Mutating a nanobody against a ubiquitin-like protein

The target is a ubiquitin-like protein from an animal, and the binder is a 120-residue nanobody.

Target: MRSRNIPTNKINLRLILVSGKTKEFLFRPSDSAGDIAQTVFEKWPEDWAEEAVAKAENLRLIYQGRFLQSNVTLRALGLPFGKTTVMHLVLRENLPEPNSQDQRQKSEGGRCSCCSASCCIL

Starting binder: QVQLQESGGGLVQAGGSLRLSCAASGSSISDYFVGWYRQAPGKQRELLASITLDGITLYADSVKDRFTISRDNAKNTVYLQINSLKPEDTAVYYCNSLSARISDGDDLYWGQGTQVTVSS

Backbone model:
């Protein structure tokens, strides 16, 4: 058997810039979003030269409409081997700190918005 | 700052078509990279298509022959034409938007979704 496309022990990512440029890279399931950003930064494609960033931390991955935290591995996402997975690669100047604020905000912020003063007073 | 609202979903027979709309307010959609997603019950949300500010499109392999994304900046709206629909296309369809400015933070803006139900 010969497959010249995607090795069965690797995960193929098609990364898309907001400019529409794309490139495919192979990764191991143990690679994290941070590892991916570092690898792509180090192997920055020549045709992406106008969009280069100053450091790997400026590269953020979006998978299925969510920013990935840098420690999330491809294995944790359950991505299939031997198939192409699409992610957006976006450039940001200020890297958000990985923390628990999003979880705390979600549990508090959505609870009683319709019970605000405008609902009660008017 | 931008608010998105999807519309155009509904019940449709297999083989049918729908045009979904992602209408923006509060800001011009022309400043945003836009994606269409869907989520079926018990499944992960998946990217279907995206369109750049300049109209360059990308499609998931699973839908590239059946779905078409387009933008109409004059109507402040992004569309997803979904053709040759199958029961497995049944899902809530969402659009989102992303600022292309690198100085902006995590500014993914989501609509509330529109249900598409495909019967056989």

Numbering runs sequentially along each chain, with no antibody scheme. The structures, and every verdict on whether binding rises, falls or holds, come from computation rather than measurement.

The starting design lies across the target's strands and adjoining loops. Its CDR1 and CDR2 cover target Ile16, Val18, Ser19 and His88, while its framework meets target Gln64 and Gly65. CDR3 reaches over target Ile62, Phe67 and Val90 and runs alongside Leu91 to Glu93. Each mutant is compared with the current lead, initially this design, and mutations are always in the binder.

1. Leu98→Ala and Ile102→Thr change CDR3. Leu98 packs against target Ile62 and Val90, while Ile102 rests on Leu91 and Glu93 and pairs backbones with the latter. The modelled complex appears far less stable than the current lead's. No reliable pose emerges, but both mutations remove hydrophobic surface that probably helps seat the loop.

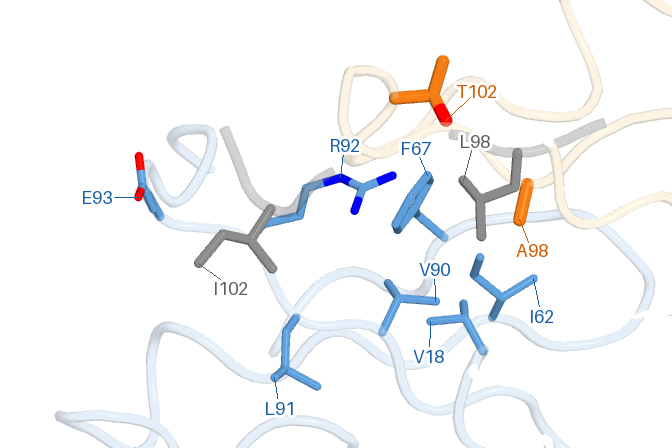
Leu98→Ala and Ile102→Thr overlaid on the earlier pose near target Ile62, Val90 and Leu91, with old side chains gray, new ones orange and target residues blue. Each close-up shows one of several predicted models, with close polar atoms joined by dashes; only those that persist from model to model count as bonds in the text.

2. Ser99→Leu and Ile102→Pro replace a serine whose backbone hydrogen-bonds to target Arg92 and the isoleucine beside Glu93. This mutant is predicted to bind less tightly. Its placement is uncertain, though proline's missing amide hydrogen could disrupt the backbone pairing.

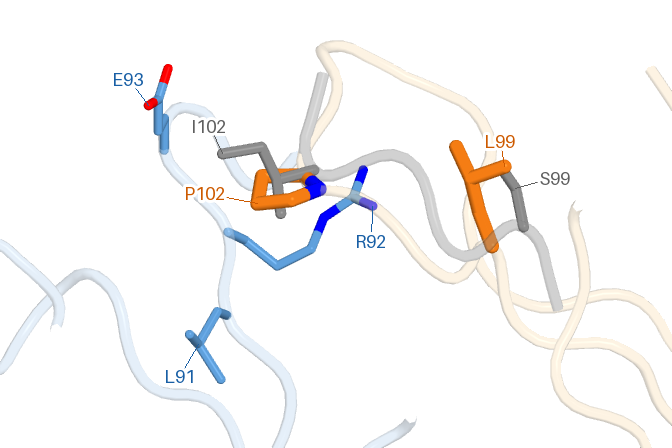
Ser99→Leu and Ile102→Pro beside target Leu91, Arg92 and Glu93.

3. Leu53→Ala and Asp54→Lys alter CDR2 residues with no steady target contact, and Ser99→Ala alters the partner of target Arg92. Engagement is expected to be impaired. Ala53 and Ala99 only graze target Val18, Lys54 finds no lasting partner, and the binder shifts, losing framework contacts with target Gln64 and His88. Perhaps the CDR2 residues help shape their loop.

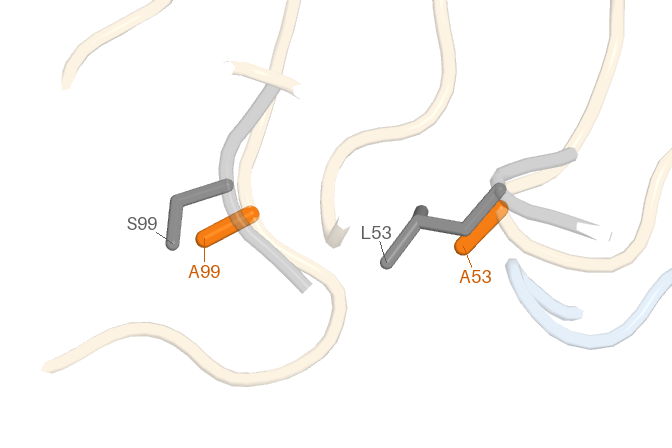
Ser99→Ala and Leu53→Ala, with no target residue close enough to draw.

4. Arg101→Glu and Ser103→Asn replace a residue bonded through its backbone to target Arg92 and one that brushes Glu93. In predicted binding, this is a large step backward. The pose is unresolved, but the new negative charge may be unwelcome near target Glu93.

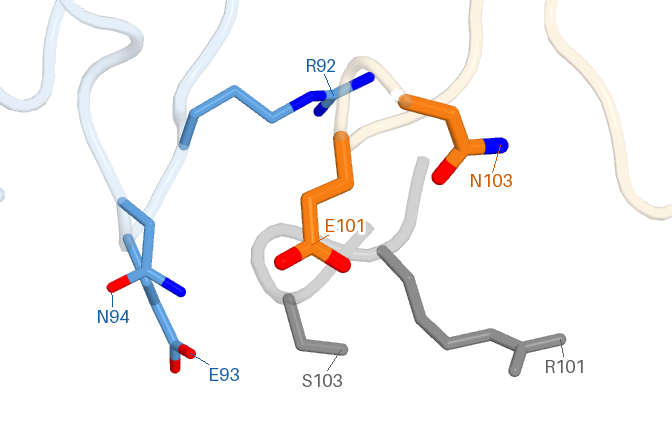
Arg101→Glu and Ser103→Asn on the earlier pose, near target Arg92 and Glu93.

5. Ser50→Thr comes with Asp106→Ser. Ser50 just reaches target His88, while Asp106 forms a salt bridge with Arg60 and lies against Phe67. The computed association weakens sharply, leaving no dependable pose. Losing the salt bridge could contribute, as could crowding from threonine's extra methyl.

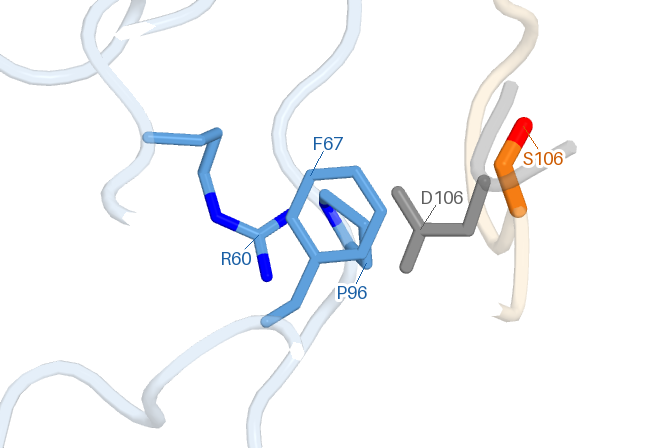
Asp106→Ser on the earlier pose, near target Arg60 and Phe67.

6. Ile102→Val shortens the side chain on target Leu91 and Glu93, and Asp104→Asn neutralizes a residue whose backbone bonds to Arg92. The predicted complex appears less stable. With no trustworthy pose, I can only suggest that reach at 102 or charge at 104 matters.

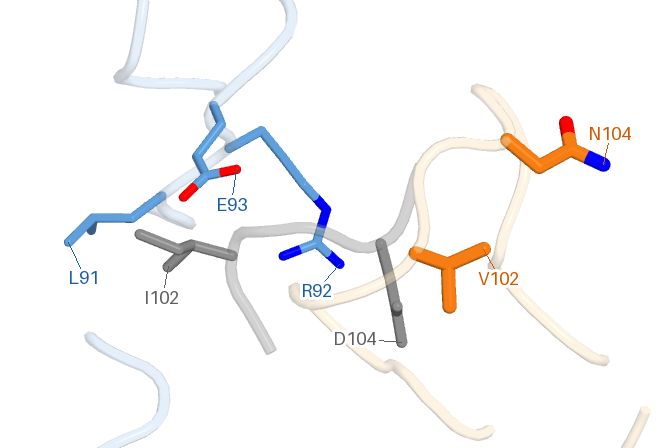
Ile102→Val and Asp104→Asn beside target Leu91, Arg92 and Glu93.

7. Asn96→Thr changes a light contact with target Gly65, and Ile102→Thr again changes the contact with Leu91 and Glu93. This mutant is predicted to bind far less tightly and has no settled pose. Thr102 is shared with mutant 1, which casts suspicion on a polar group there without isolating it.

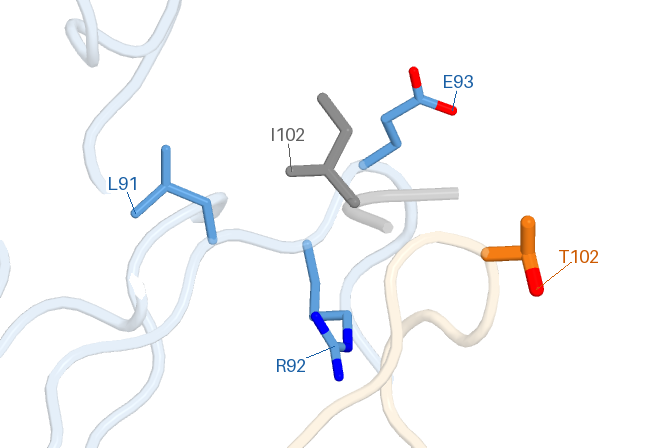
Ile102→Thr on the earlier pose, near target Leu91 and Glu93.

8. Thr52→Ser trims a CDR2 residue lying on target Val18 and Ser19, and Ser99→Ala revisits the partner of Arg92. Engagement is expected to be preserved, so the current lead stays. Ser52 hydrogen-bonds to the backbone of target Ser19, and binder Ile56 settles on Gly20. These gains may offset lost bonds from position 99 to target Arg92 and from binder Arg45 to target Gln64.

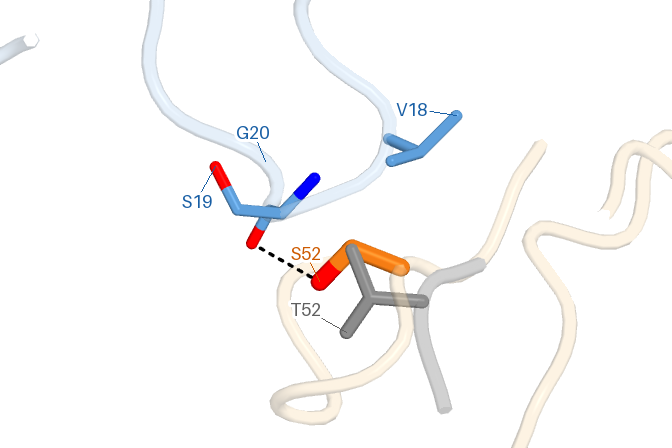
Thr52→Ser beside target Val18, Ser19 and Gly20.

9. Ile102→Asn, Asp104→Leu and Asp106→Ala replace the partners of target Leu91 and Glu93, Arg92, and Arg60, respectively. Predicted binding takes a large step backward. No convincing pose appears, plausibly because CDR3 loses a hydrophobic anchor and two acids near target arginines.

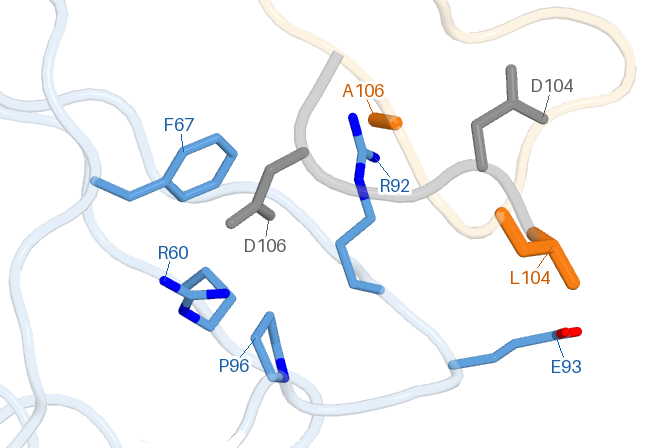
Asp104→Leu and Asp106→Ala on the earlier pose, near target Arg60, Phe67 and Arg92.

10. Phe33→Leu, Thr52→Ser and Leu98→Ile come together. Phe33 covers target Val18 and His88, Thr52 touches Val18 and Ser19, and Leu98 meets Ile62 and Val90. The computed association strengthens greatly, and this becomes the current lead. Leu33 keeps both contacts, Ile98 keeps Ile62, and Ser52 again bonds to the Ser19 backbone. Binder Ile56 and Ala100 now pack on target Gly20 and Val18. Smaller or reshaped side chains may let the loops nestle closer, though no single mutation can take the credit.

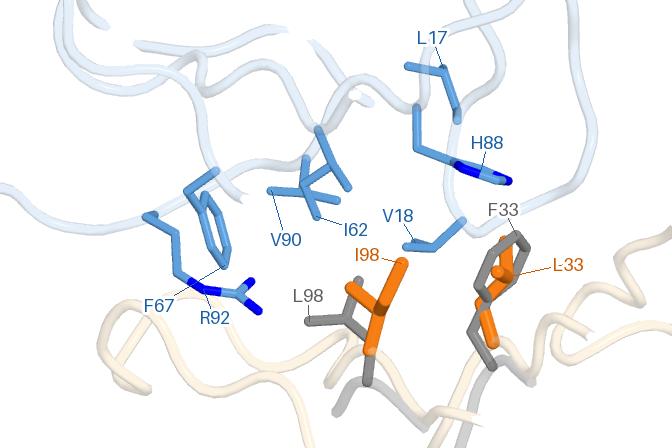
Leu98→Ile and Phe33→Leu near target Val18, Ile62, His88 and Val90.

11. Ser99→Tyr and Arg101→Asp replace two residues whose backbones bond to target Arg92. The modelled complex appears far less stable than the current lead's. Tyr99 makes no lasting contact, Asp101 skims target Glu93, and the pose shifts, breaking binder Ile102's backbone pairing with Glu93. Bulk at 99 or charge repulsion at 101 may displace the loop.

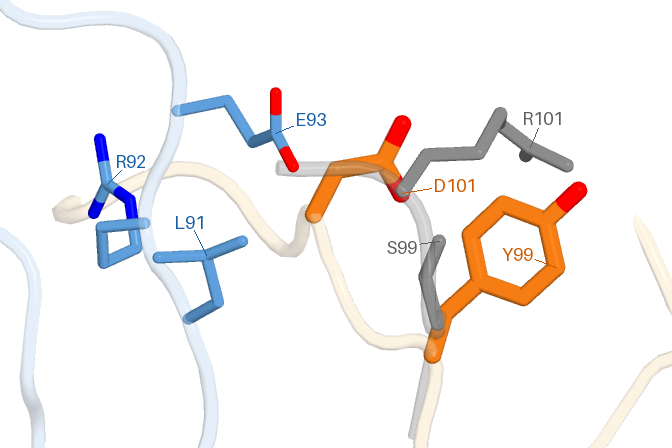
Ser99→Tyr and Arg101→Asp beside target Leu91, Arg92 and Glu93.

12. Leu58→Asp changes a CDR2 residue resting on target Ile16, and Ser103→Thr changes one that brushes Glu93. This mutant is predicted to bind more tightly and becomes the current lead. Asp58 still touches Ile16 and adds a salt bridge to target Arg14, a plausible source of the gain. Thr103 makes little contact but could influence the loop: binder Ile102 moves onto target Phe67 and Val90 and adds a backbone bond with Leu91, while binder Ser99 lets go of Arg92.

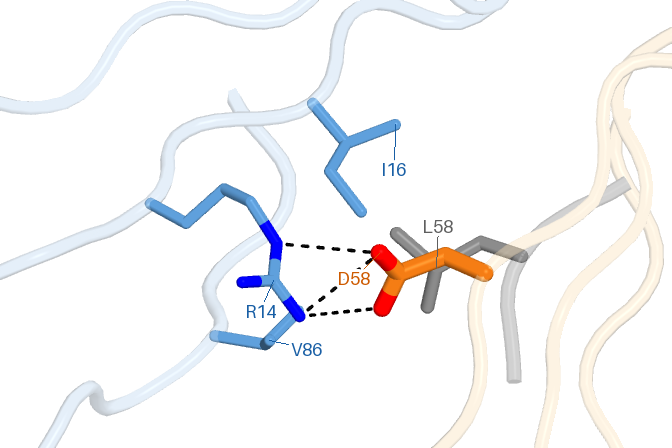
Leu58→Asp near target Arg14, Ile16 and Val86.

13. Leu33→Arg and Ala100→Ser replace two residues packed on target Val18, with Leu33 also covering His88. Engagement is expected to be severely impaired. The binder cannot be placed reliably, perhaps because burying charged or polar groups against valine is costly.

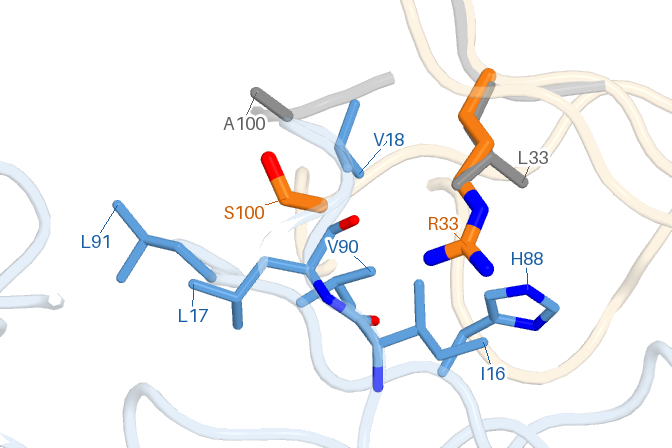
Leu33→Arg and Ala100→Ser on the earlier pose, near target Val18 and His88.

14. Ser50→Lys, Leu53→Val and Ile98→Val come next. In the current lead, Ser50 hydrogen-bonds to target His88, Leu53 packs on Val18, and Ile98 spans Val18, Ile62 and His88. Predicted binding is much poorer, with no clear pose. Lysine may be too long for the site, and the valines may leave gaps.

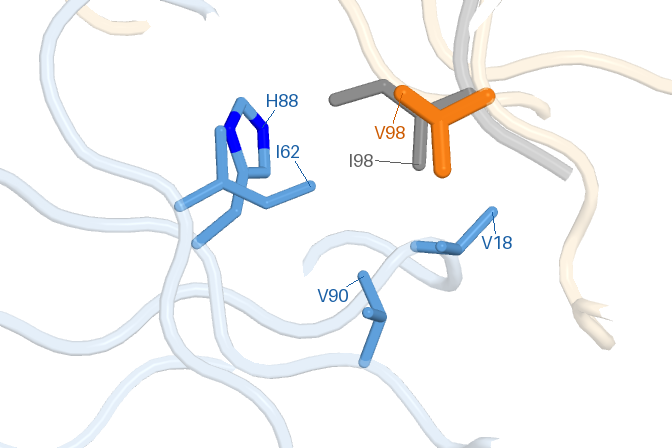
Ile98→Val among target Val18, Ile62, His88 and Val90.

15. Leu33→Asn, Asn96→Lys and Arg101→Leu alter the packing on target Val18 and His88, a light touch on Gly65, and another on Leu91 and Glu93. The computed association weakens sharply and the pose is uncertain. As in mutant 13, polarity at 33 is a suspect, though the other mutations could contribute.

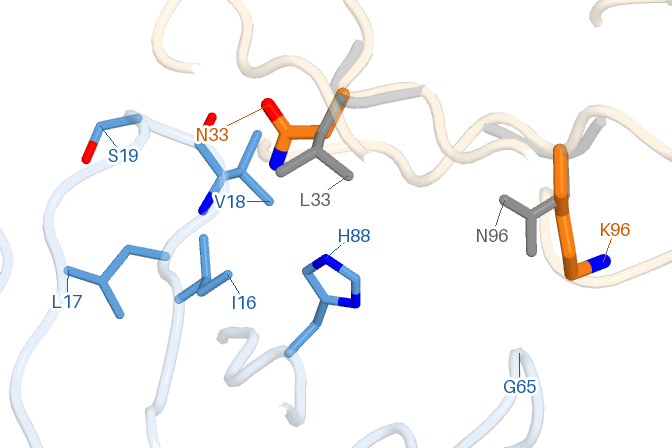
Leu33→Asn and Asn96→Lys on the earlier pose, near target Val18, Gly65 and His88.

16. Ser52→Thr changes the residue bonded to target Ser19, and Leu108→Phe enlarges one lying on Gly65 and Phe67. The modelled complex appears far less stable. Thr52 packs against the target loop without that bond, and Phe108 additionally reaches target Ile62 and Arg66. However, binder Ile98, Ala100 and Ile102 each lose a contact, suggesting that the added bulk pries CDR3 out of place.

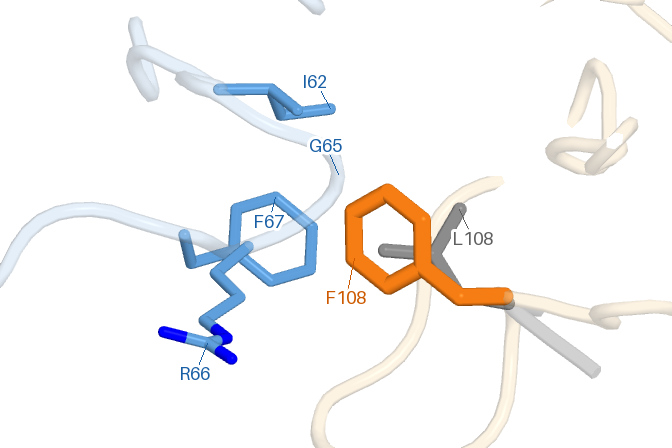
Leu108→Phe against target Ile62, Gly65, Arg66 and Phe67.

17. Ser52→Asn and Asp107→Ile replace the partner of target Ser19 and a residue that grazes Phe67. This mutant is predicted to bind far less tightly. Asn52 bonds to the backbones of target Val18 and Ser19, and Ile107 packs on Phe67. Yet backbone bonds to target Gln64 and Leu91 disappear, as does binder Leu53's contact with Val18, so the local gains may compromise the overall fit.

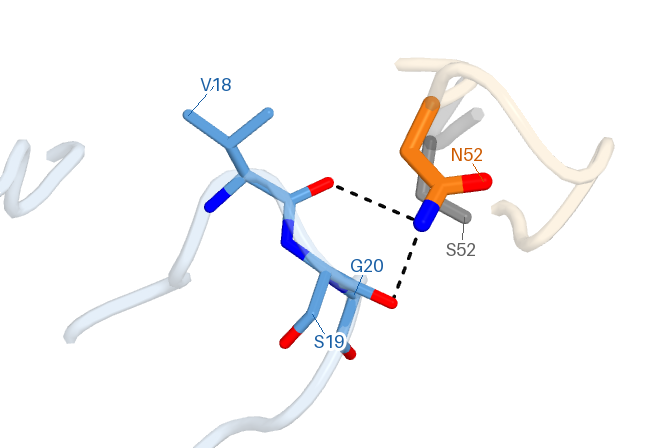
Ser52→Asn beside target Val18, Ser19 and Gly20.

The best design overall is mutant 12, carrying Phe33→Leu, Thr52→Ser, Leu58→Asp, Leu98→Ile and Ser103→Thr. It is predicted to bind far better than the starting design, with a confidently modelled interface.

Final binder: QVQLQESGGGLVQAGGSLRLSCAASGSSISDYLVGWYRQAPGKQRELLASISLDGITDYADSVKDRFTISRDNAKNTVYLQINSLKPEDTAVYYCNSISARITDGDDLYWGQGTQVTVSS

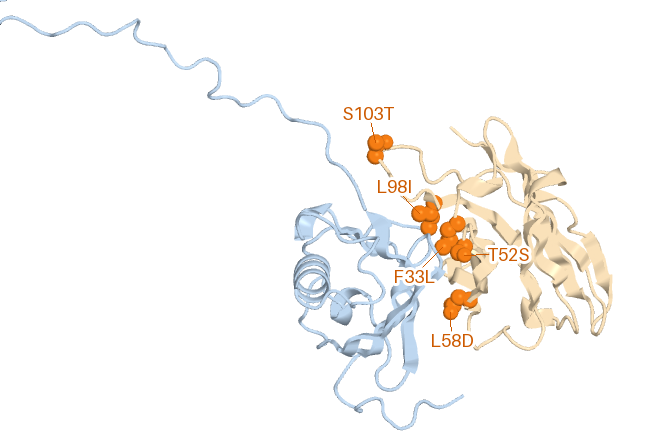
The final complex, with the target pale blue, the binder pale orange and side chains that differ from the start as orange spheres.

For this target, the predictions favor aliphatic side chains over Val18, Ile62 and His88, supplied by binder Leu33, Leu53, Ile98 and Ala100. Binder Ile102 should cover target Phe67 and Val90 while pairing backbones with Leu91 and Glu93. Small serines at binder 50 and 52 suit hydrogen bonds to target His88 and Ser19, and an aspartate at 58 complements target Arg14. Binder Tyr37, Leu47, Leu108 and Trp110 hold the target loop around Gln64 and Gly65.

The predictions argue against polar residues at binder 33 or 102, smaller ones at 98 or 102, acids at 101, and extra bulk at 50, 52, 99 or 108. Since every mutant combines mutations, these preferences remain inferences.